Q: The target is an S-protein homolog from Brassicaceae: MKNTSIFLVVFALCMISNAYGHSNPFKGKKTSLLFRNSLSHNKWLKVRCKSGDNDVRERYMKPGEDWGFSFHDDVMGETLFWCTMYKGADYKVQKKFDAYVQDKRMPHGGSYNYVAQEDGIYHSTLIHRMRKMYDWN

The starting minibinder is: MAVDYESMTAEELFEYIASNPELMKAYNVPFYVPGPDDPDLPDGIDDLGISKSFDPNDPEQREQYVEAIEDHSEELVEELEEIQAEQQ

The predicted pose of the binder on its target:
Amino acid sequence: MKNTSIFLVVFALCMISNAYGHSNPFKGKKTSLLFRNSLSHNKWLKVRCKSGDNDVRERYMKPGEDWGFSFHDDVMGETLFWCTMYKGADYKVQKKFDAYVQDKRMPHGGSYNYVAQEDGIYHSTLIHRMRKMYDWN
Amino acid sequence: MAVDYESMTAEELFEYIASNPELMKAYNVPFYVPGPDDPDLPDGIDDLGISKSFDPNDPEQREQYVEAIEDHSEELVEELEEIQAEQQ
Repeated sequence: MKNTSIFLVVFALCMISNAYGHSNPFKGKKTSLLFRNSLSHNKWLKVRCKSGDNDVRERYMKPGEDWGFSFHDDVMGETLFWCTMYKGADYKVQKKFDAYVQDKRMPHGGSYNYVAQEDGIYHSTLIHRMRKMYDWN
Repeated sequence: MAVDYESMTAEELFEYIASNPELMKAYNVPFYVPGPDDPDLPDGIDDLGISKSFDPNDPEQREQYVEAIEDHSEELVEELEEIQAEQQ
């Protein structure tokens, strides 16, 4: 038999969690890194992402392909994913960049989109409009 | 006439963006569904499968976008206000 006080406490905790973007103290919010190959002339793109603990391995993306992966932030608030995109003959043209840097002081998680175009790498999120962030080397 | 984004809930902001073709274009982020498990990926890294075009009538996409807005509402409102100022 459950009493009214238990229901009220559980209901209040749920309401607080929804209002403030509650996170489980044992794992962070889910974060997605999303990539698109928008290179001209039907060129292939190679992407490789790493963090302190993980190597996501090389992904060969055909012309026009979308691909991505997700993970949960580090409980200690130190998650960093850096990625390298490669294009051109023998993938010699490349750019390395920080694709996700966890900030301990703000709500985090969400979707981070990177689009490889011939003139650079473009970036957007669900809440930031698309813009060019990086030139190729 | 200026829109008061700060007074809107996350669902109201989503509906506003979804009903505005120029804003949908500005936030052209593909939505993904989970892909099949890939045994070559490290533990804790999940493959995201086939991308979808943004469809505001898809319940899963709406839920994901609304959650992102709830988590980052101040940043989104600032962005929308910048867009509004650029268009005036």

A: All structures and binding changes here are computed predictions, unconfirmed by measurement.

Q: The binder's Asp47, on its strand, hydrogen-bonds to target Trp67. Can I order Asp47Gln without worrying about losing binding?

A: Yes, binding is predicted to improve. Gln47 keeps the hydrogen bond and also rests against Trp67, probably helped by its longer, neutral side chain. Binder Glu67 gains a salt bridge to target Lys29. This mutant becomes the template, the design that further swaps build on.

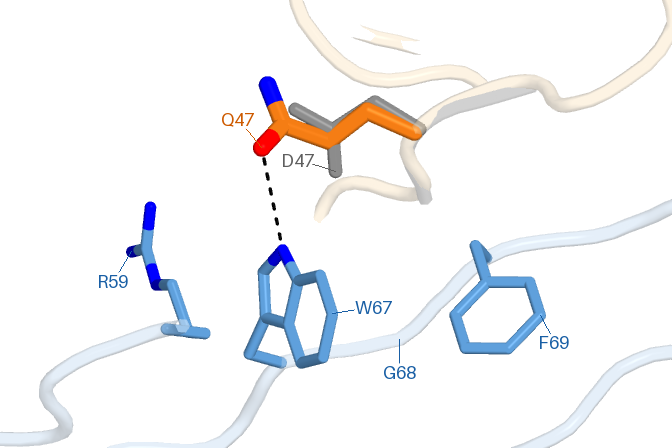
Asp47Gln beside target Arg59 and Trp67, with the old side chain gray, the new one orange and target residues blue. Dashes in these pictures mark polar contacts in a single prediction; some don't hold up in repeat predictions, and the text doesn't count them.

Q: Binder Ala26 grazes target Arg129 and Met130, Gly44 grazes target Ser70 and Phe71, Asp71 pairs with target Lys29, and Ile83 leans on target Arg129. Does Ala26Gly + Gly44Ala + Asp71Glu + Ile83Glu outperform the template?

A: No, it is predicted to underperform badly. No reliable bound arrangement emerges, so contacts cannot explain the drop or single out a swap.

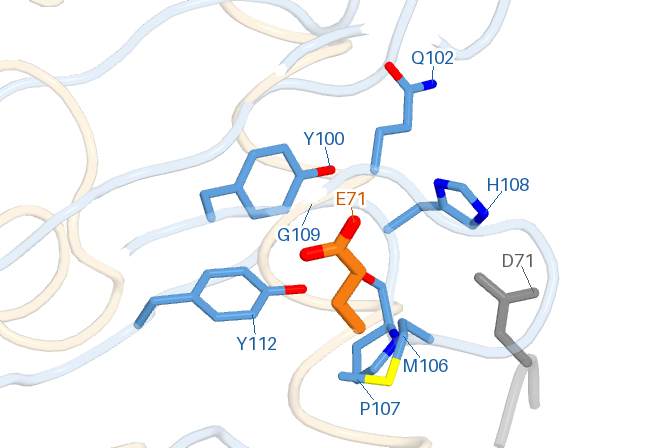
Asp71Glu, with the mutant overlaid on the template's pose, near target Met106, Pro107 and His108.

Q: Binder Leu48 lies against target Gly68, Phe69 and Ser70, with a backbone hydrogen bond to Gly68. Binder Glu82 pairs with target Arg129. How does Leu48Arg + Glu82Ser look?

A: Poor; predicted binding deteriorates. Arg48 keeps the strand contacts but brings positive charge near target Lys30, while Ser82 gives up the salt bridge. Either could be responsible.

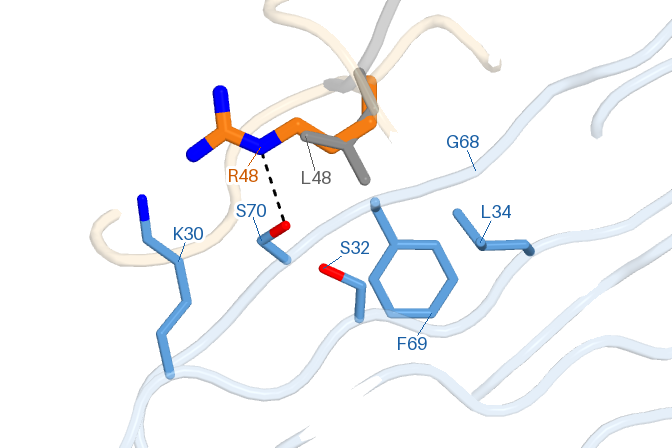
Leu48Arg among target Lys30, Gly68, Phe69 and Ser70.

Q: Can I safely order Leu48Val + Asp71Ser, changing that same leucine and the binder's aspartate that pairs with target Lys29?

A: Yes, binding is expected to hold steady. Val48 keeps the backbone bond and contact with target Gly68 and Phe69, though not Ser70. Ser71 loses the salt bridge. A smaller hydrophobe and the missing charge seem tolerable together, but the template stays.

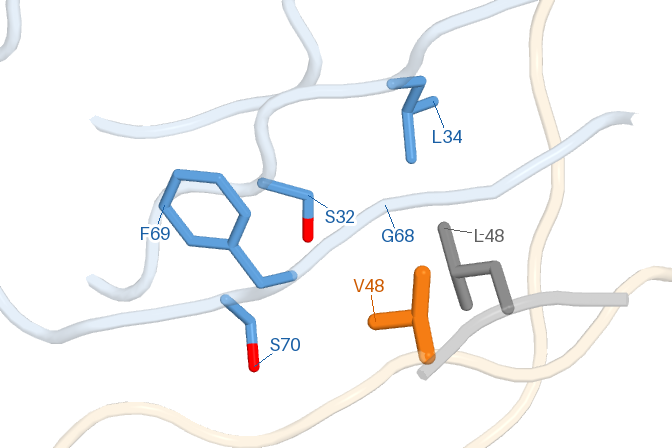
Leu48Val beside target Gly68, Phe69 and Ser70.

Q: Binder Tyr32, in a loop, only brushes target Leu34, and Leu76, in the fourth helix, sits against target Ile127. Is it correct that Tyr32Pro + Leu76Met outperforms the template?

A: Correct, in the prediction, and it becomes the template. Pro32 nestles against target Ser32, Leu34 and Ser111, while Met76 stays on target Ile127. Binder Gln47 gains a hydrogen bond to target Arg59, and binder Leu48 reaches target Ser32. Proline's closer fit may explain the gain, though neither swap is tested alone.

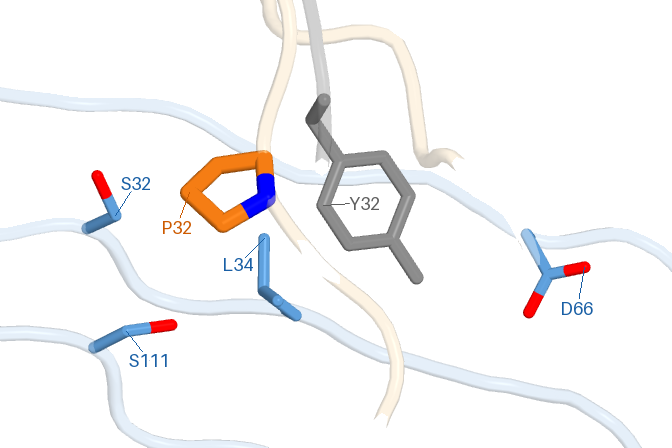
Tyr32Pro with target Ser32, Leu34 and Ser111.

Q: Binder Asp38 has no lasting contact, Asp46 bonds backbone to backbone with target Ser70, Leu48 covers the strand around target Phe69, and Met76 touches target Ile127. How does Asp38His + Asp46Met + Leu48Ile + Met76Tyr look?

A: Poor; modelled binding weakens. The backbone bonds survive, but Ile48 loses target Ser32 and Ser70, and neighbouring Gln47 lets go of target Arg59 and Trp67. The strand may sit less snugly, though no single swap can be blamed.

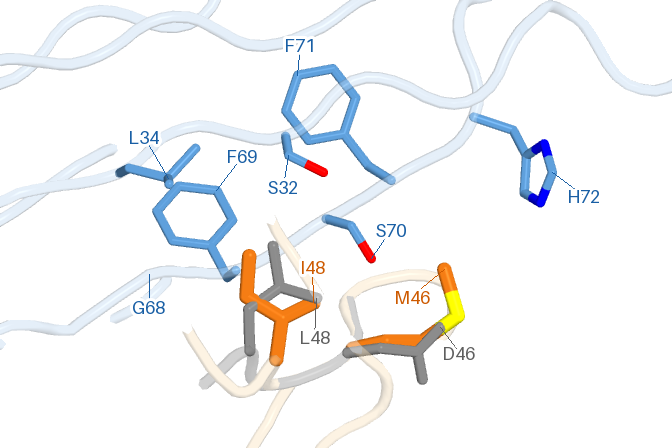
Leu48Ile + Asp46Met along target Gly68, Phe69, Ser70 and Phe71.

Q: Binder Pro30 touches target Asn113, Pro32 and Leu48 meet at target Ser32, and Ile83 leans on target Arg129. Can I order Pro30Glu + Pro32Phe + Leu48Pro + Ile83Leu without losing binding?

A: No, predicted binding drops. Glu30 gains a salt bridge to target Arg36 and Phe32 reaches target Phe69, but Pro48 hardly meets the target strand. Proline has no backbone amide hydrogen to donate, and losing the bond to target Gly68 plausibly outweighs the gains.

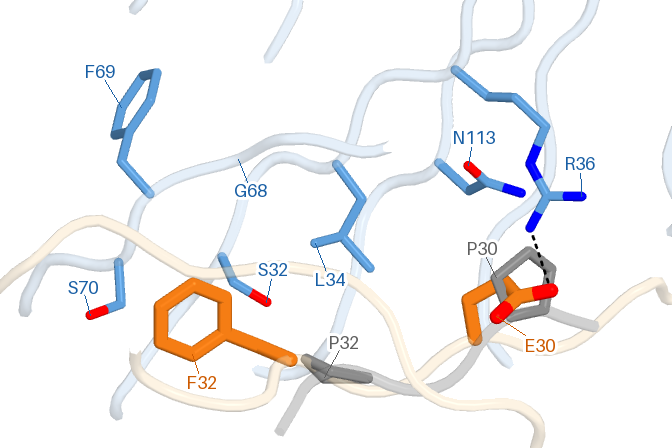
Pro32Phe + Pro30Glu near target Leu34, Arg36, Phe69 and Asn113.

Q: Just past Leu48 and its strand contacts, the binder's loop residue Ile50 rests on target Leu34, Asp66 and Trp67. Does Leu48Pro + Ile50Thr outperform the template?

A: No, it is computed to underperform. Pro48 again lacks the backbone bond, Thr50 only skims the target, and binder Gln47 loses its contacts. This also suggests disrupted strand pairing, although the threonine may contribute.

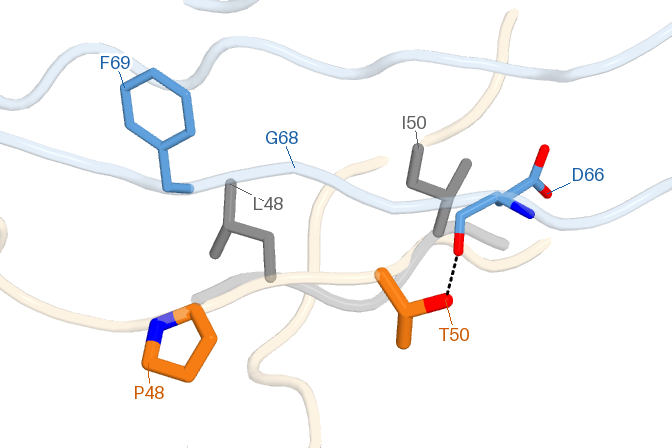
Leu48Pro + Ile50Thr, with the template overlaid on the new pose, by target Asp66, Gly68 and Phe69.

Q: The binder's loop residue Asp40 lies against target Arg57. How does Asp40Glu look?

A: Unremarkable, with predicted binding unchanged. Glu40 keeps the contact and forms a salt bridge with Arg57. Both acids offer the same charge, so the extra length probably adds little. Asp40 stays.

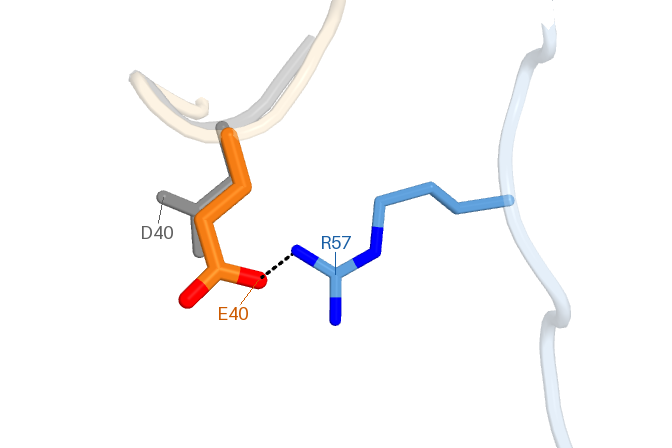
Asp40Glu next to target Arg57.

Q: Binder Tyr27 hydrogen-bonds to the backbone of target Ile127, and Ile45 touches target Asn54, Val56 and Phe69. Binder Ile50 adjoins target Asp66, and Glu79 pairs with target Arg129 and Arg131. Can I order Tyr27Glu + Ile45Val + Ile50Glu + Glu79Gly without worry?

A: No, binding is expected to fall. Glu27 loses the hydrogen bond, Val45 retains only target Phe69, Glu50 faces the like charge of target Asp66, and Gly79 forfeits the salt bridges. Lost packing and poorer charge matching could both contribute.

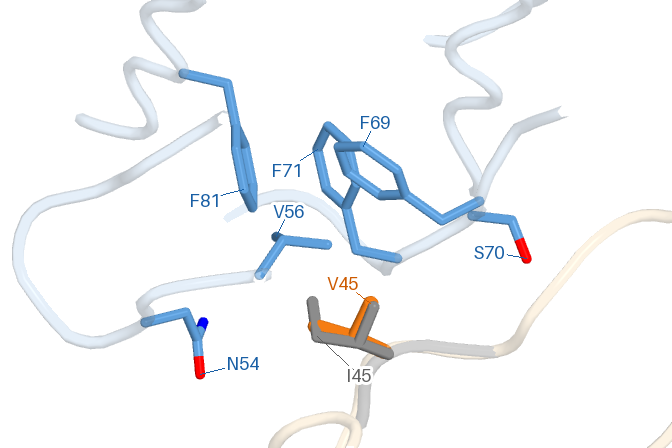
Ile45Val among target Asn54, Val56, Phe69 and Phe81.

Q: Binder Leu48 contacts target Ser32, Gly68, Phe69 and Ser70. Is it correct that Leu48Lys alone outperforms the template?

A: Incorrect; predicted binding is far weaker. Lys48 holds no stable contact, even through its backbone, and binder Gln47 loses its hydrogen bonds. This lone swap suggests that the site accommodates a hydrocarbon side chain much more readily than a charged one.

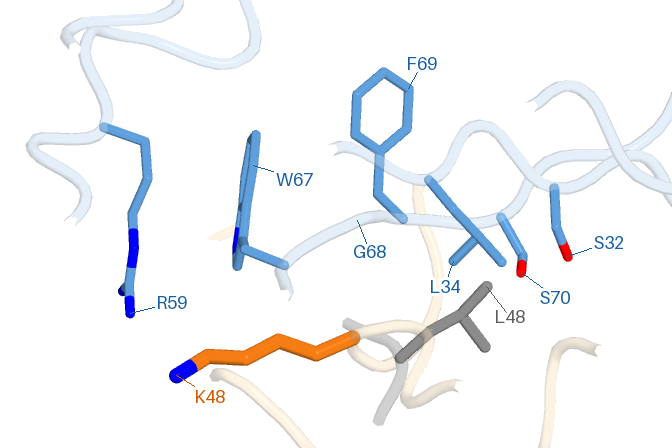
Leu48Lys with target Ser32, Trp67, Gly68 and Phe69.

Q: Glu86, near the end of the binder's fourth helix, forms a salt bridge with target Arg129. How does Glu86Asn look?

A: Poor; computed binding deteriorates. Neutral Asn86 makes no lasting contact, so the charge attraction seems useful. Binder Gln47 also loses its bond to target Arg59.

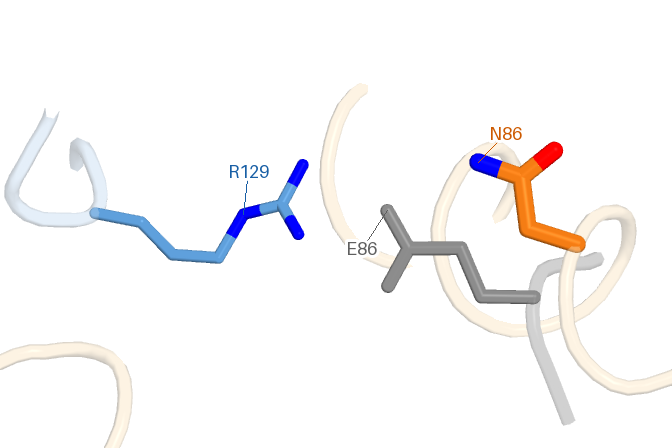
Glu86Asn beside target Arg129.

Q: Binder Pro32 and Leu48 both touch target Ser32, Gln64 brushes target Leu126, and Met76 rests on target Ile127. Can I order Pro32Phe + Leu48Asp + Gln64Ala + Met76Phe and keep binding?

A: No, a large loss is predicted. Phe32 touches only target Leu34, while Ala64 and Phe76 keep similar contacts. Asp48 retains the backbone bond and hydrogen-bonds to target Ser32 and Ser70, but that may not repay the cost of drawing a charge out of water. The other swaps may share the blame.

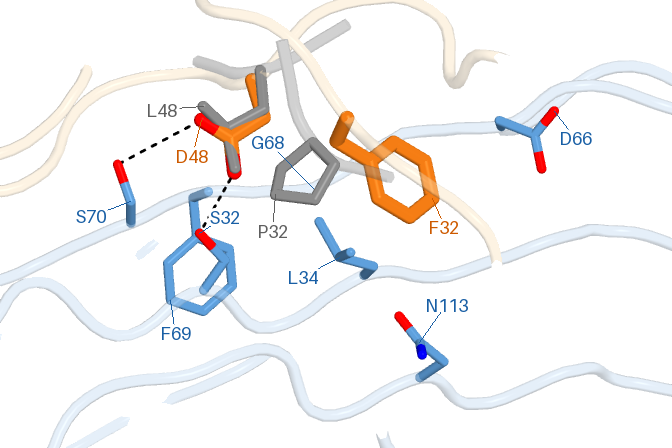
Leu48Asp + Pro32Phe near target Ser32, Leu34 and Ser70.

Q: Binder Tyr27 contacts target Ile127 and Arg129, and Ile50 touches target Leu34, Asp66 and Trp67. Binder Glu75 sits on target His128, and Ile83 on target Arg129. Does Tyr27Leu + Ile50Ser + Glu75Asp + Ile83Val outperform the template?

A: Yes, it is predicted to bind better, and it becomes the template. Asp75 adds a hydrogen bond to target His128, Leu27 and Val83 stay on target Arg129, and Ser50 keeps only target Asp66. Binder Leu48 now reaches target Leu34. The new contacts may help, but others disappear, so the gain is only partly explained and cannot be assigned to one swap.

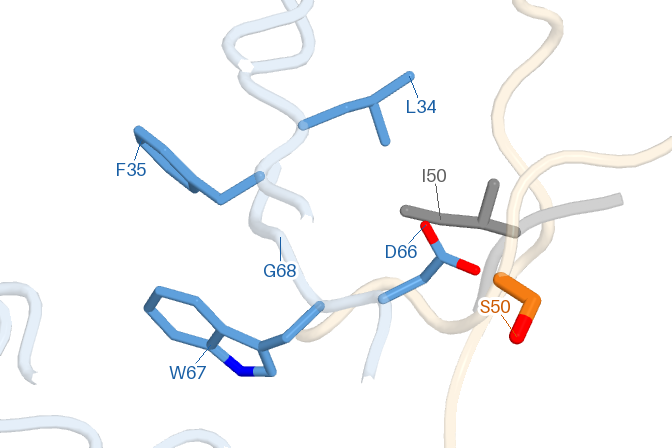
Ile50Ser beside target Leu34, Asp66 and Trp67.

Q: In the binder's third helix, Gln61 has no persistent contact and Tyr65 just grazes target Leu126 and Ile127. How does Gln61Met + Tyr65Leu look?

A: Very poor; predicted binding falls sharply, and the binder cannot be placed with confidence. Such light contacts do not explain that. One or both original residues might support the binder's own fold.

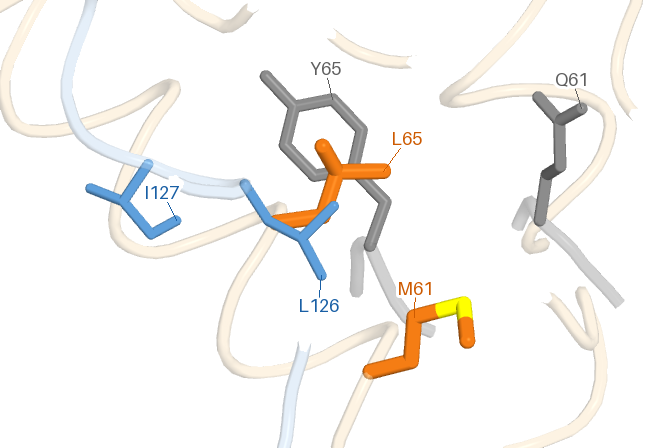
Tyr65Leu + Gln61Met, with the mutant overlaid on the template's pose, near target Leu126 and Ile127.

Q: Binder Ile45 touches target Asn54 and Phe69, Gln47 bonds to target Trp67, Leu48 spans target Leu34 and Phe69, and Asp75 bonds to target His128. Can I safely order Ile45Val + Gln47Tyr + Leu48Asp + Asp75Glu?

A: No, binding is expected to drop. Val45 keeps its contacts, but Tyr47 and Glu75 lose the hydrogen bonds. Asp48 bonds to target Ser70 while leaving target Ser32 and Leu34. That fits a penalty for charge here, without isolating it.

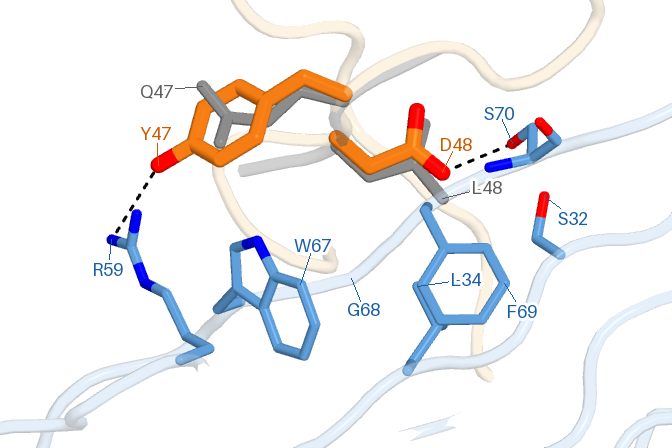
Leu48Asp + Gln47Tyr with target Leu34, Trp67, Phe69 and Ser70.

Q: Which design comes out best overall?

A: The one carrying Tyr27Leu + Tyr32Pro + Asp47Gln + Ile50Ser + Glu75Asp + Leu76Met + Ile83Val, predicted to bind far better than the start, with a confidently modelled interface. Its sequence is: MAVDYESMTAEELFEYIASNPELMKALNVPFPVPGPDDPDLPDGIDQLGSSKSFDPNDPEQREQYVEAIEDHSEDMVEELEEVQAEQQ

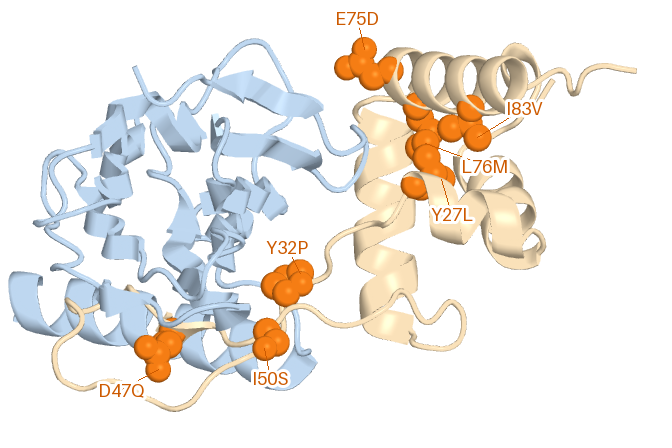
The final complex, with the target pale blue, the binder pale orange and side chains that differ from the start as orange spheres.

Q: What does this target want from a binder?

A: The predictions favor a short strand whose positions 46 and 48 pair with the backbone of target Ser70 and Gly68. Binder position 48 suits leucine, with valine apparently tolerated, and 47 suits glutamine against target Trp67. Nonpolar binder residues fill out the interface: Pro32 on target Leu34, Ile45 on target Phe69, and Met76 on target Ile127, though none is tested alone.

They also favor an acidic face on the binder's fourth helix, with Asp75 at target His128, and Glu79, Glu82 and Glu86 around target Arg129. They argue against charge or proline at binder position 48, removing the charge at 86, and changing Gln61 and Tyr65 together. More tentatively, they disfavor an acid at binder position 50, beside target Asp66.